# Side-chain edits to a minibinder against oligoribonuclease

A tryptophan on a helix of the target, oligoribonuclease from Bdellovibrionales, marked one end of the site studied here. The site also took in neighbouring helices and loops, with a mixture of hydrophobic, polar and charged side chains. All structures and outcomes below were computed, and none was tested by experiment.

Target sequence: MKLLWLDLEMSGLDPDKDVILEVAAIVTNKDLEEVASFNKVIHHGEFRLQGMDEWNTTHHQASGLWNSVLNSKESLEQVEESLLKFLDQFFKPNEKIFLAGNSIYHDRNFIKKYMKSLEQRLHHRLLDVSSWKLIFFNNHNIQYKKQNTHRALDDTKESIAELQHYMSFCDFKKKKEE

Starting minibinder, 78 residues: MTKAELRAAIAAYKADLKVVLGKLKDAYAEHAEMLREQGLGAYGTEPMNINEAAIYKLEDMQLDYEMQIKILKQELAQ

Modelled complex:
């Protein structure tokens, strides 16, 4: 099964007040191998960025995203259009796409608000790595150390690697023919 | 990672956790105030739209940061 791994960087936590700054997506095959990747920064004016709280300002300046947002020439609408064209290479027009990531329901709330054409392409079910984390960390003491770069493409790659880490502790051996 | 890098990473996660906990405290207080202003009891309460979504994400961040601090402290102790 192909999955759409996604991470957004945002100006804050409230989809009604805050905006999308960066989009990253990775299509994986059934073995969680990267087939293709997408990464775009959405332009916003400086007054929008100055409205962020201190924590978001500090982290987005430190990661370089603040400057990338100011320098981007792409609007939200252009980025969504580009993402849909990217997805058309891997998914049929009427295919419902399974969204994957860490706490991906939160990103889905921003997609529902800001990327309605993308939302129409998505299956209602989510593959959330945070659910795997609950079982593996709490019940098996299996841990994944994050680098936490606050950039969407790196964070998307980390979510894939985290699931691969948990799956490496699972035995999927098929029964041999007797 | 070196022990110095581990201590720096732990300090960074603790600083972020403190911000998350402060935001949660404020969000819980705001949510409780909104329920009082609406006069809603335990029954018939509608979910608070935007504040609940932010609370859920903040609670996830708290859990994730606490897990990472635990991991790094265990590595530092080796």
């Amino acid at each position: 099964m192909k999955l759409l791994w996604l991470d957004l960087e945002m100006s804050g936590l409230d989809p009604d007040k805050d905006v999308i700054l960066e989009v990253a997506a990775i299509v994986t095959n059934k073995d969680l191998e990267e087939v293709a990747s997408f990464n775009k920064v959405i332009h916003h004016g400086e007054f929008r960025l100055q409205g962020m709280d201190e924590w978001n300002t500090t982290h987005h300046q430190a990661s370089g995203l603040w400057n990338s947002v100011l320098n981007s020439k792409e609007s939200l609408e252009q980025v969504e259009e580009s993402l849909l064209k990217f997805l058309d290479q891997f998914f049929k027009p009427n295919e419902k796409i399974f969204l994957a990531g860490n706490s991906i329901y939160h990103d889905r709330n921003f997609i529902k608000k800001y990327m309605k054409s993308l939302e129409q392409r998505l299956h209602h079910r989510l593959l959330d790595v945070s659910s795997w984390k609950l079982i593996f960390f709490n019940n098996h003491n299996i841990q994944y150390k994050k680098q936490n770069t606050h950039r969407a493409l790196d964070d998307t790659k980390e979510s894939i690697a985290e699931l691969q880490h948990y799956m490496s502790f699972c035995d999927f051996k098929k029964k041999k023919e007797e | 990672m070196t022990k110095a890098e581990l201590r720096a990473a732990i300090a960074a996660y603790k600083a972020d956790l403190k911000v998350v906990l402060g935001k949660l405290k404020d969000a819980y207080a705001e949510h409780a105030e909104m329920l009082r202003e609406q006069g809603l009891g335990a029954y018939g309460t509608e979910p608070m739209n935007i504040n609940e979504a932010a609370i859920y994400k903040l609670e996830d961040m708290q859990l994730d940061y606490e897990m990472q601090i635990k991991i790094l402290k265990q590595e530092l102790a080796q």

The binder's first helix met target Trp55, His59 and Asp53, while its second supplied most of the interface, running from target Leu13 past Tyr105 and Lys133 to the loop around Lys145. Each candidate was made from and compared with the template, the best design up to that point. All edits refer to binder positions.

## Y13K and E75M

Binder Tyr13, in the first helix, only grazed target Lys146 and Asn148, whereas Glu75, near the end of the second, formed a salt bridge with target Lys145. Replacing them with lysine and methionine was expected to hurt, and the starting design remained the template. Lys13 merely brushed Asn148, and Met75 found no lasting partner. The lost charge pair may have mattered, but the edits were not separated.

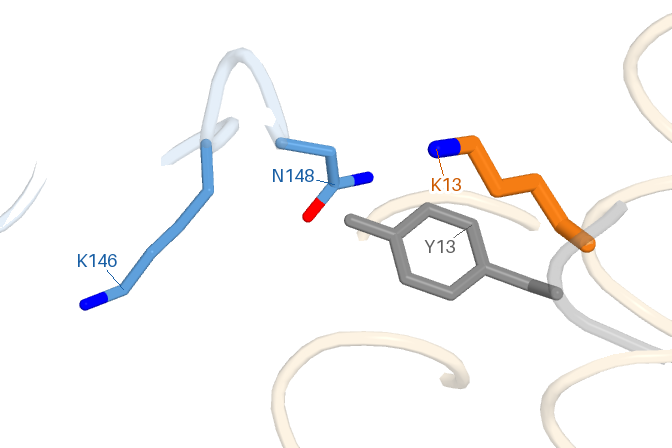
Y13K beside target Lys146 and Asn148, with the old side chain in gray, the new one in orange and target residues in blue. Only one of the repeated predictions is pictured each time, with dashes for its possible hydrogen bonds; the text follows the consensus of the predictions, so the two can differ.

## L58V and Q68W

In the second helix, binder Leu58 rested against target Leu13, and Gln68 hydrogen-bonded to the backbone of target Tyr144 and Lys146. This candidate was expected to hurt badly and was dropped. It could not be placed on the target with confidence, so no new contacts could be assigned. Shortening a hydrophobic contact while removing a backbone-binding amide may have loosened the helix in two places.

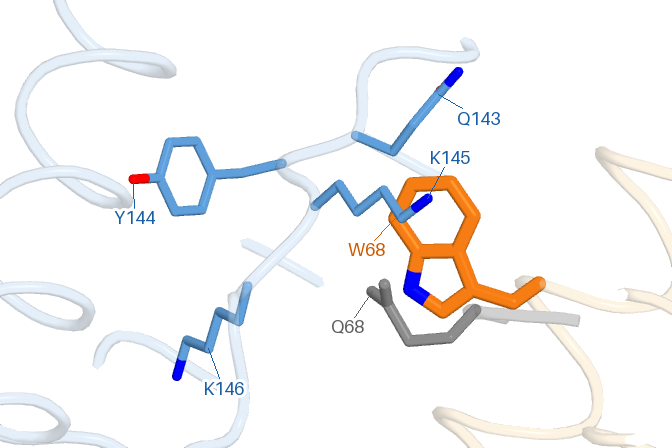
Q68W with target Gln143, Tyr144, Lys145 and Lys146.

## Q68W

Here binder Gln68, with its hydrogen bonds to the target loop, became tryptophan while Leu58 stayed. The single edit was also expected to hurt, though less severely, and was not kept. Trp68 lay against target residues 143 to 145 without those bonds, and binder Asp16 lost its hold on target Trp55 and His59. An amide probably suited the exposed backbone better than a bulky ring. The milder loss suggested that L58V had added to the previous one.

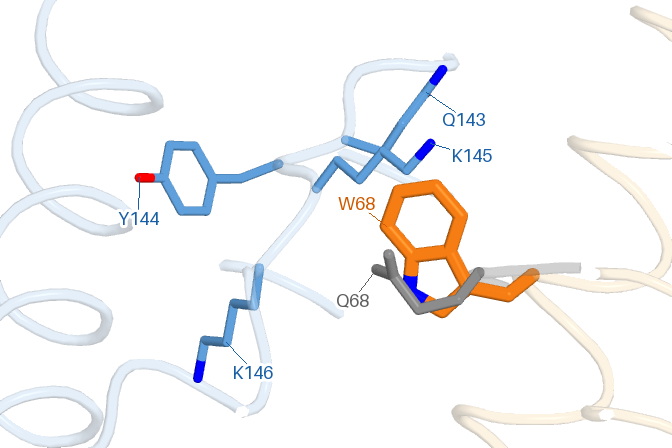
Q68W next to the target loop from Gln143 to Lys146.

## K57M and E75Y

Binder Lys57 touched target His106 and made a backbone hydrogen bond with target Tyr105, while Glu75 paired with target Lys145. Together, methionine and tyrosine were expected to hurt greatly, so the template stood. No reliable binding arrangement emerged. The salt-bridging glutamate was again absent, but neither edit could be blamed alone.

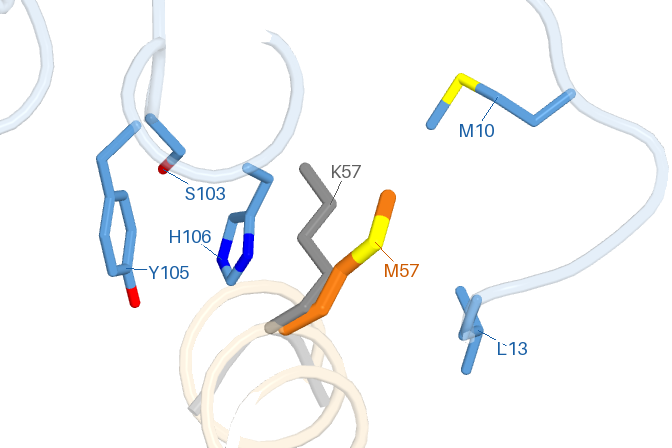
K57M among target Met10, Leu13, Ser103, Tyr105 and His106.

## H31R and K57Y

Binder His31, in the first helix, had no persistent contact with the target, and Lys57 sat by target Tyr105 and His106. The change to arginine and tyrosine was expected to help, and this candidate became the template.

Arg31 stayed clear of the target, while Tyr57 reached target Leu13, Ser103 and His106. Nearby, binder Asp60 lost its hydrogen bond to target Tyr105 and gained a salt bridge with target Lys133. A broad ring plausibly covered this partly hydrophobic patch better than lysine, although K57Y was never tested alone.

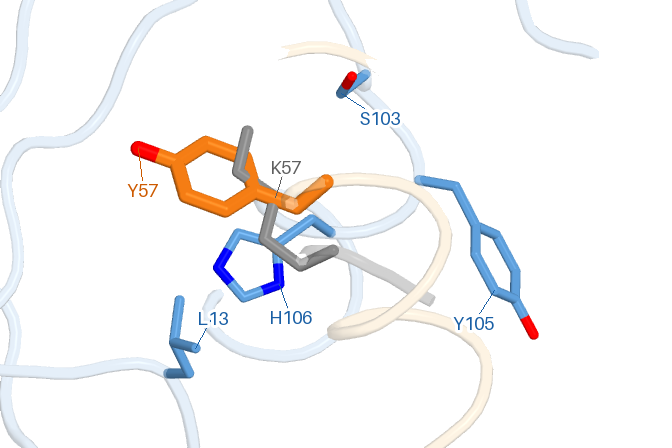
K57Y with target Leu13, Ser103, Tyr105 and His106.

## A9E

Binder Ala9 lay in the first helix, away from the interface. Glutamate there was expected to make little difference and was not adopted. It too had no steady target partner, which probably explained why the added charge was tolerated.

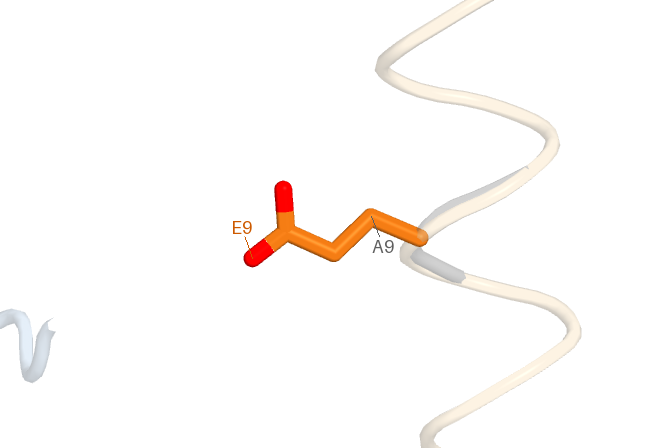
A9E, with no target residue near enough to be drawn.

## A54K

Binder Ala54, in the second helix, only just reached target Leu13 and His106. Lysine was expected to help, and it joined the template. Lys54 settled against Leu13 without forming a salt bridge, so the gain probably came from the hydrocarbon part of its long, flexible side chain. The improvement came even though binder Glu46 now lay close to target Asp16, another acid.

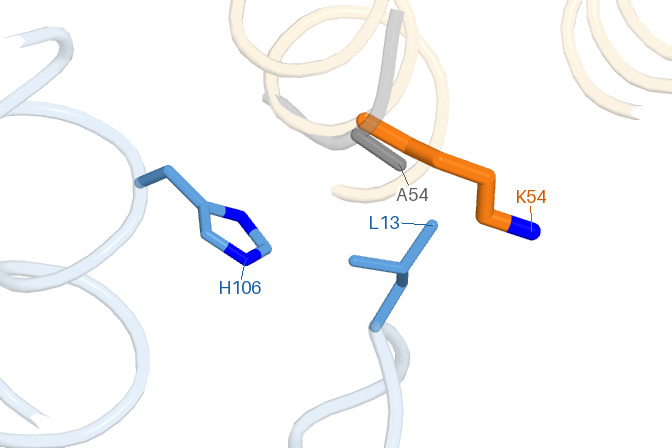
A54K near target Leu13 and His106.

## A53I and L63Q

Binder Ala53 touched target Tyr105, and Leu63 lay against target Lys133, Leu134 and Phe137. Isoleucine and glutamine in their places were expected to hurt, and both were discarded. Ile53 extended to target His106 and Asn109, but Gln63 no longer reached Leu134, and binder Ile50 lost touch with target Pro15. A polar amide may have suited the hydrophobic patch poorly, or the branched isoleucine may have crowded the helix.

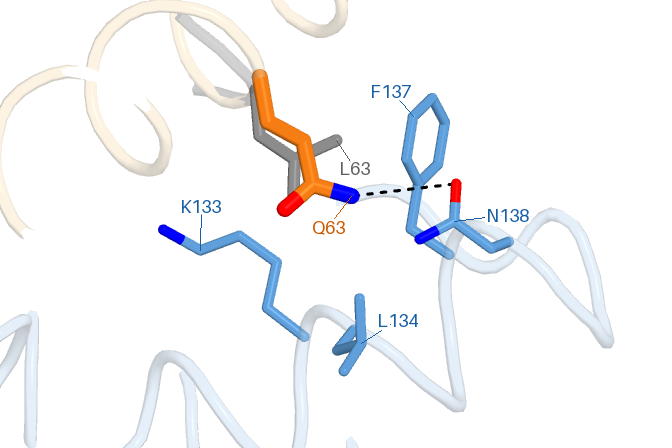
L63Q with target Lys133, Leu134, Phe137 and Asn138.

## L63M

Binder Leu63, on that same patch of target Lys133, Leu134 and Phe137, was next changed to methionine. The edit was expected to be neutral, and leucine stayed. Met63 kept the same partners, suggesting that hydrophobic character mattered more here than exact shape.

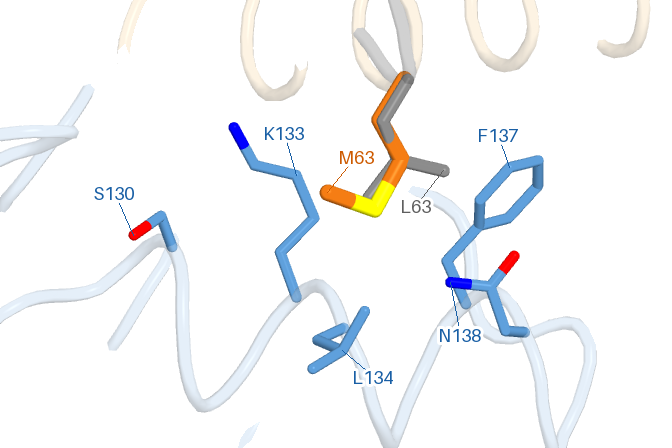
L63M with target Ser130, Lys133, Leu134, Phe137 and Asn138.

## P47A and M67Y

Binder Pro47, early in the second helix, made no stable target contact, while Met67 touched target Lys133, Phe137, Gln143 and Tyr144. The candidate with alanine and tyrosine was expected to help, and both edits were carried forward.

Ala47 remained off the interface, and Tyr67 lay along target Gln143, Tyr144 and Lys145. Binder Tyr56 also traded a hydrogen bond with target Asp128 for one with Ser131. The new ring may have supported the loop better, and removing proline may have steadied the helix; their shares could not be told apart.

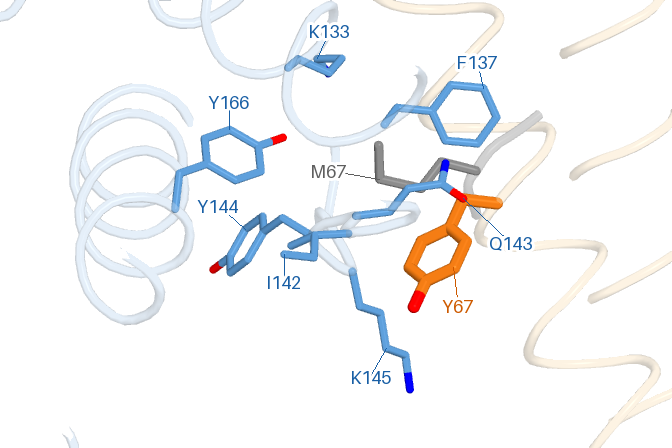
M67Y with target Lys133, Phe137, Tyr166 and the stretch from Ile142 to Lys145.

## I50N and A53Q

Binder Ile50 leaned on target Pro15, and Ala53 on target Tyr105 and His106. Turning both into amides was expected to hurt substantially, and the template was retained. Asn50 hydrogen-bonded to target Asp16 and Gln53 to target Asn109, but the binder shifted, and its Tyr56 lost contacts with target Ser103, Ser130 and Ser131. The new bonds apparently did not make up for the displaced packing.

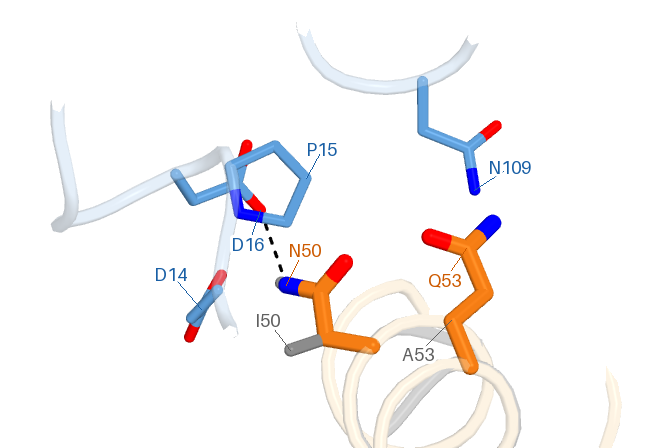
A53Q and I50N with target Asp14, Pro15, Asp16 and Asn109, with the old binder laid onto the new pose.

## K54H

Binder Lys54, which lay against target Leu13, was changed to histidine. This edit alone was expected to hurt severely, so lysine was kept. His54 still touched Leu13, hydrogen-bonded to its backbone and also reached target Asp14. These contacts did not explain the loss. One possibility was that a rigid, largely uncharged ring suited the edge of this acidic loop less well than a flexible, positive chain.

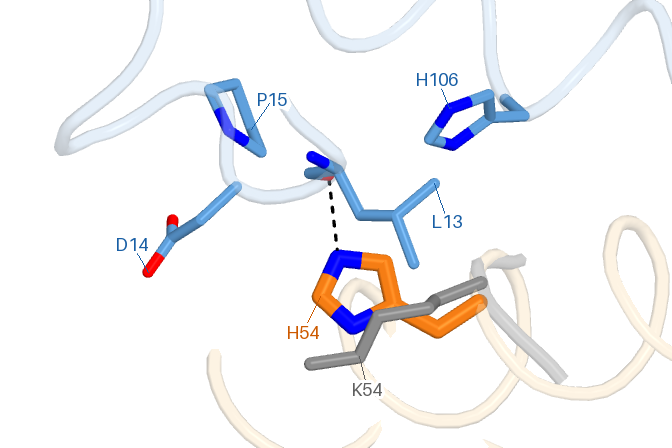
K54H beside target Leu13, Asp14, Pro15 and His106.

## Y56N and Y57V

Binder Tyr56 sat against target Ser103 and Ser130 and hydrogen-bonded with Ser103 and Ser131, while Tyr57 spanned target Leu13, Ser103 and His106. Exchanging the rings for asparagine and valine was expected to hurt a great deal, and the candidate was set aside. Asn56 scarcely reached Ser103, Val57 retained only His106, and binder Asp60 lost its bond to target Ser130. The smaller side chains probably left the centre of the interface underfilled.

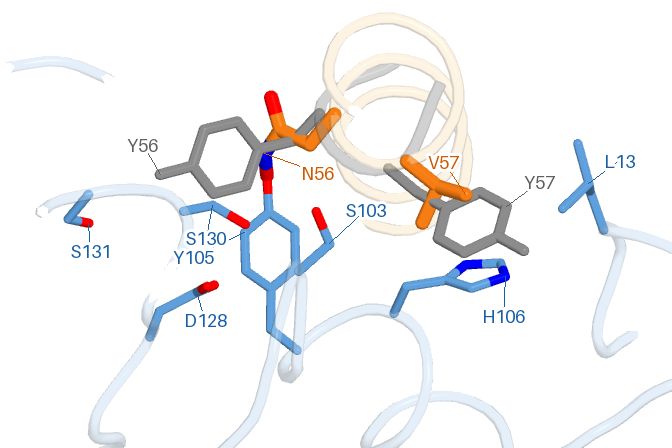
Y56N and Y57V with target Leu13, Ser103, Tyr105, His106, Asp128, Ser130 and Ser131.

## I50V and A53S

Binder Ile50, against target Pro15, became valine, and Ala53, against target Tyr105 and His106, became serine. Modest as these changes were, they were expected to hurt and were not retained. Both residues kept their partners, and Ser53 added a hydrogen bond to target Asn109, so the contacts gave no clear cause. Valine's smaller surface or serine's weaker preference for helices may have contributed.

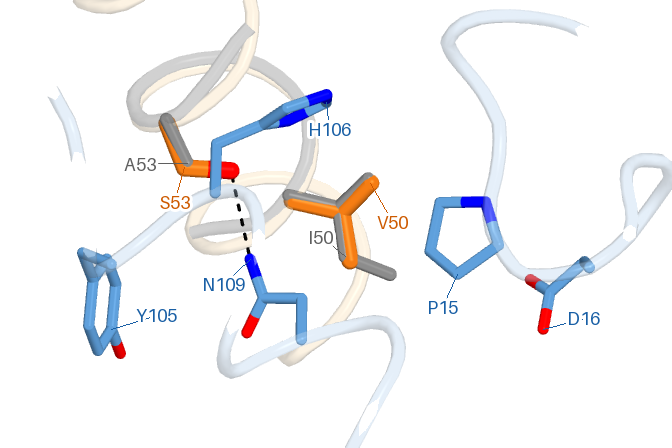
A53S and I50V with target Pro15, Asp16, Tyr105, His106 and Asn109.

## Y65W

Binder Tyr65, in the second helix, touched target Asn148. Tryptophan was expected neither to help nor to hurt, and the template kept tyrosine. Trp65 met the same asparagine, so the larger ring seemed to find nothing more to cover.

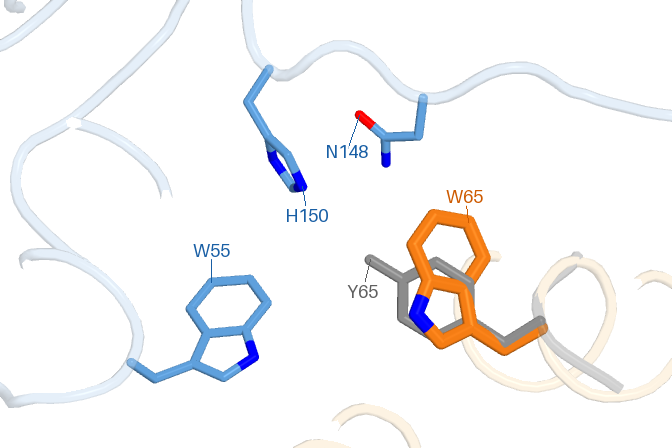
Y65W near target Trp55, Asn148 and His150.

## D64W and I71Y

Binder Asp64 formed a salt bridge with target Lys133 and touched Lys146, though it also lay near the acidic target Glu162. Binder Ile71 rested on target Lys145. Large aromatics at both positions were expected to hurt heavily, and the template was unchanged. The predicted complex was too uncertain to give contacts. Loss of the salt bridge or crowding of the loop could each have been responsible.

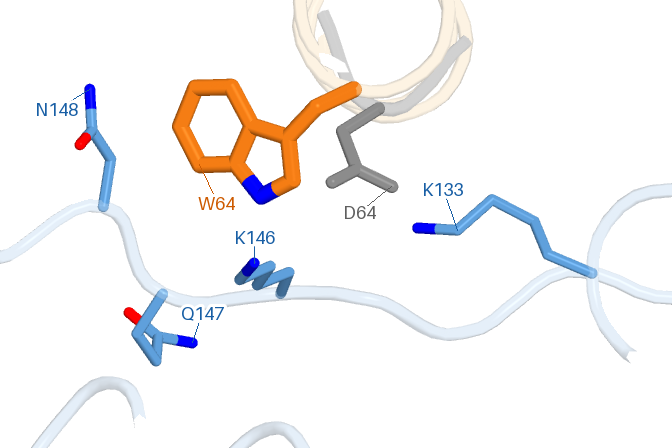
D64W with target Lys133, Lys146, Gln147 and Asn148.

## The final design

The best design carried H31R, P47A, A54K, K57Y and M67Y. It was predicted to be far better than the start, and its interface was modelled with confidence.

Final sequence: MTKAELRAAIAAYKADLKVVLGKLKDAYAERAEMLREQGLGAYGTEAMNINEAKIYYLEDMQLDYEYQIKILKQELAQ

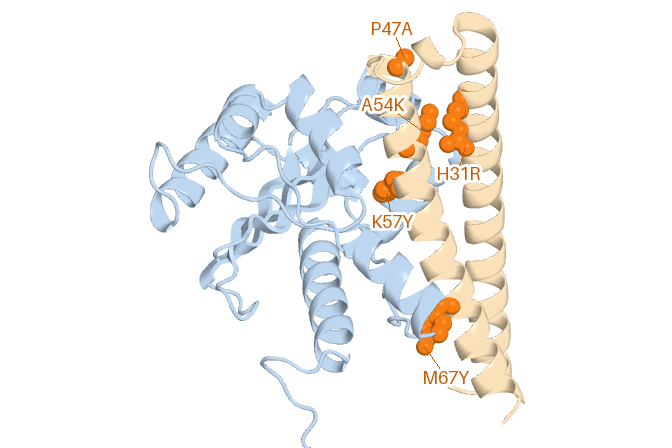
The final complex, with the target in pale blue, the binder in pale orange and side chains that differ from the start as orange spheres.

## What the predictions favored

At the centre of the site, the predictions favored tyrosines at binder positions 56 and 57, the first among target Ser103, Ser130 and Ser131 and the second over target Leu13 and His106. Leu13 was further covered by binder Leu58 and a lysine at 54. Binder Ile50 on target Pro15, with a small alanine at 53, fared better than any alternative tried, though those alternatives all came in paired edits.

Farther along, the favored design set binder Asp60 and Asp64 against target Lys133, and a hydrophobic residue at 63, leucine or methionine, against target Phe137. The target loop from Gln143 to Lys146 was served by binder Tyr67, Ile71 and Gln68, whose amide could bond to the backbone. On the first helix, binder Asp16, Val19 and Lys23 held target Trp55, His59 and Asp53, but were never varied.

The predictions argued against histidine at binder position 54 and tryptophan at 68. With less certainty about the individual edits, they also disfavored shrinking the central tyrosines or Leu58, making positions 50, 53 or 63 polar, placing large rings at 64 and 71, and replacing Glu75, even though its salt bridge was absent from the final model. Added hydrogen bonds were no guarantee of progress: the favored candidates covered Leu13 and its neighbours while keeping acids paired with the target's Lys133.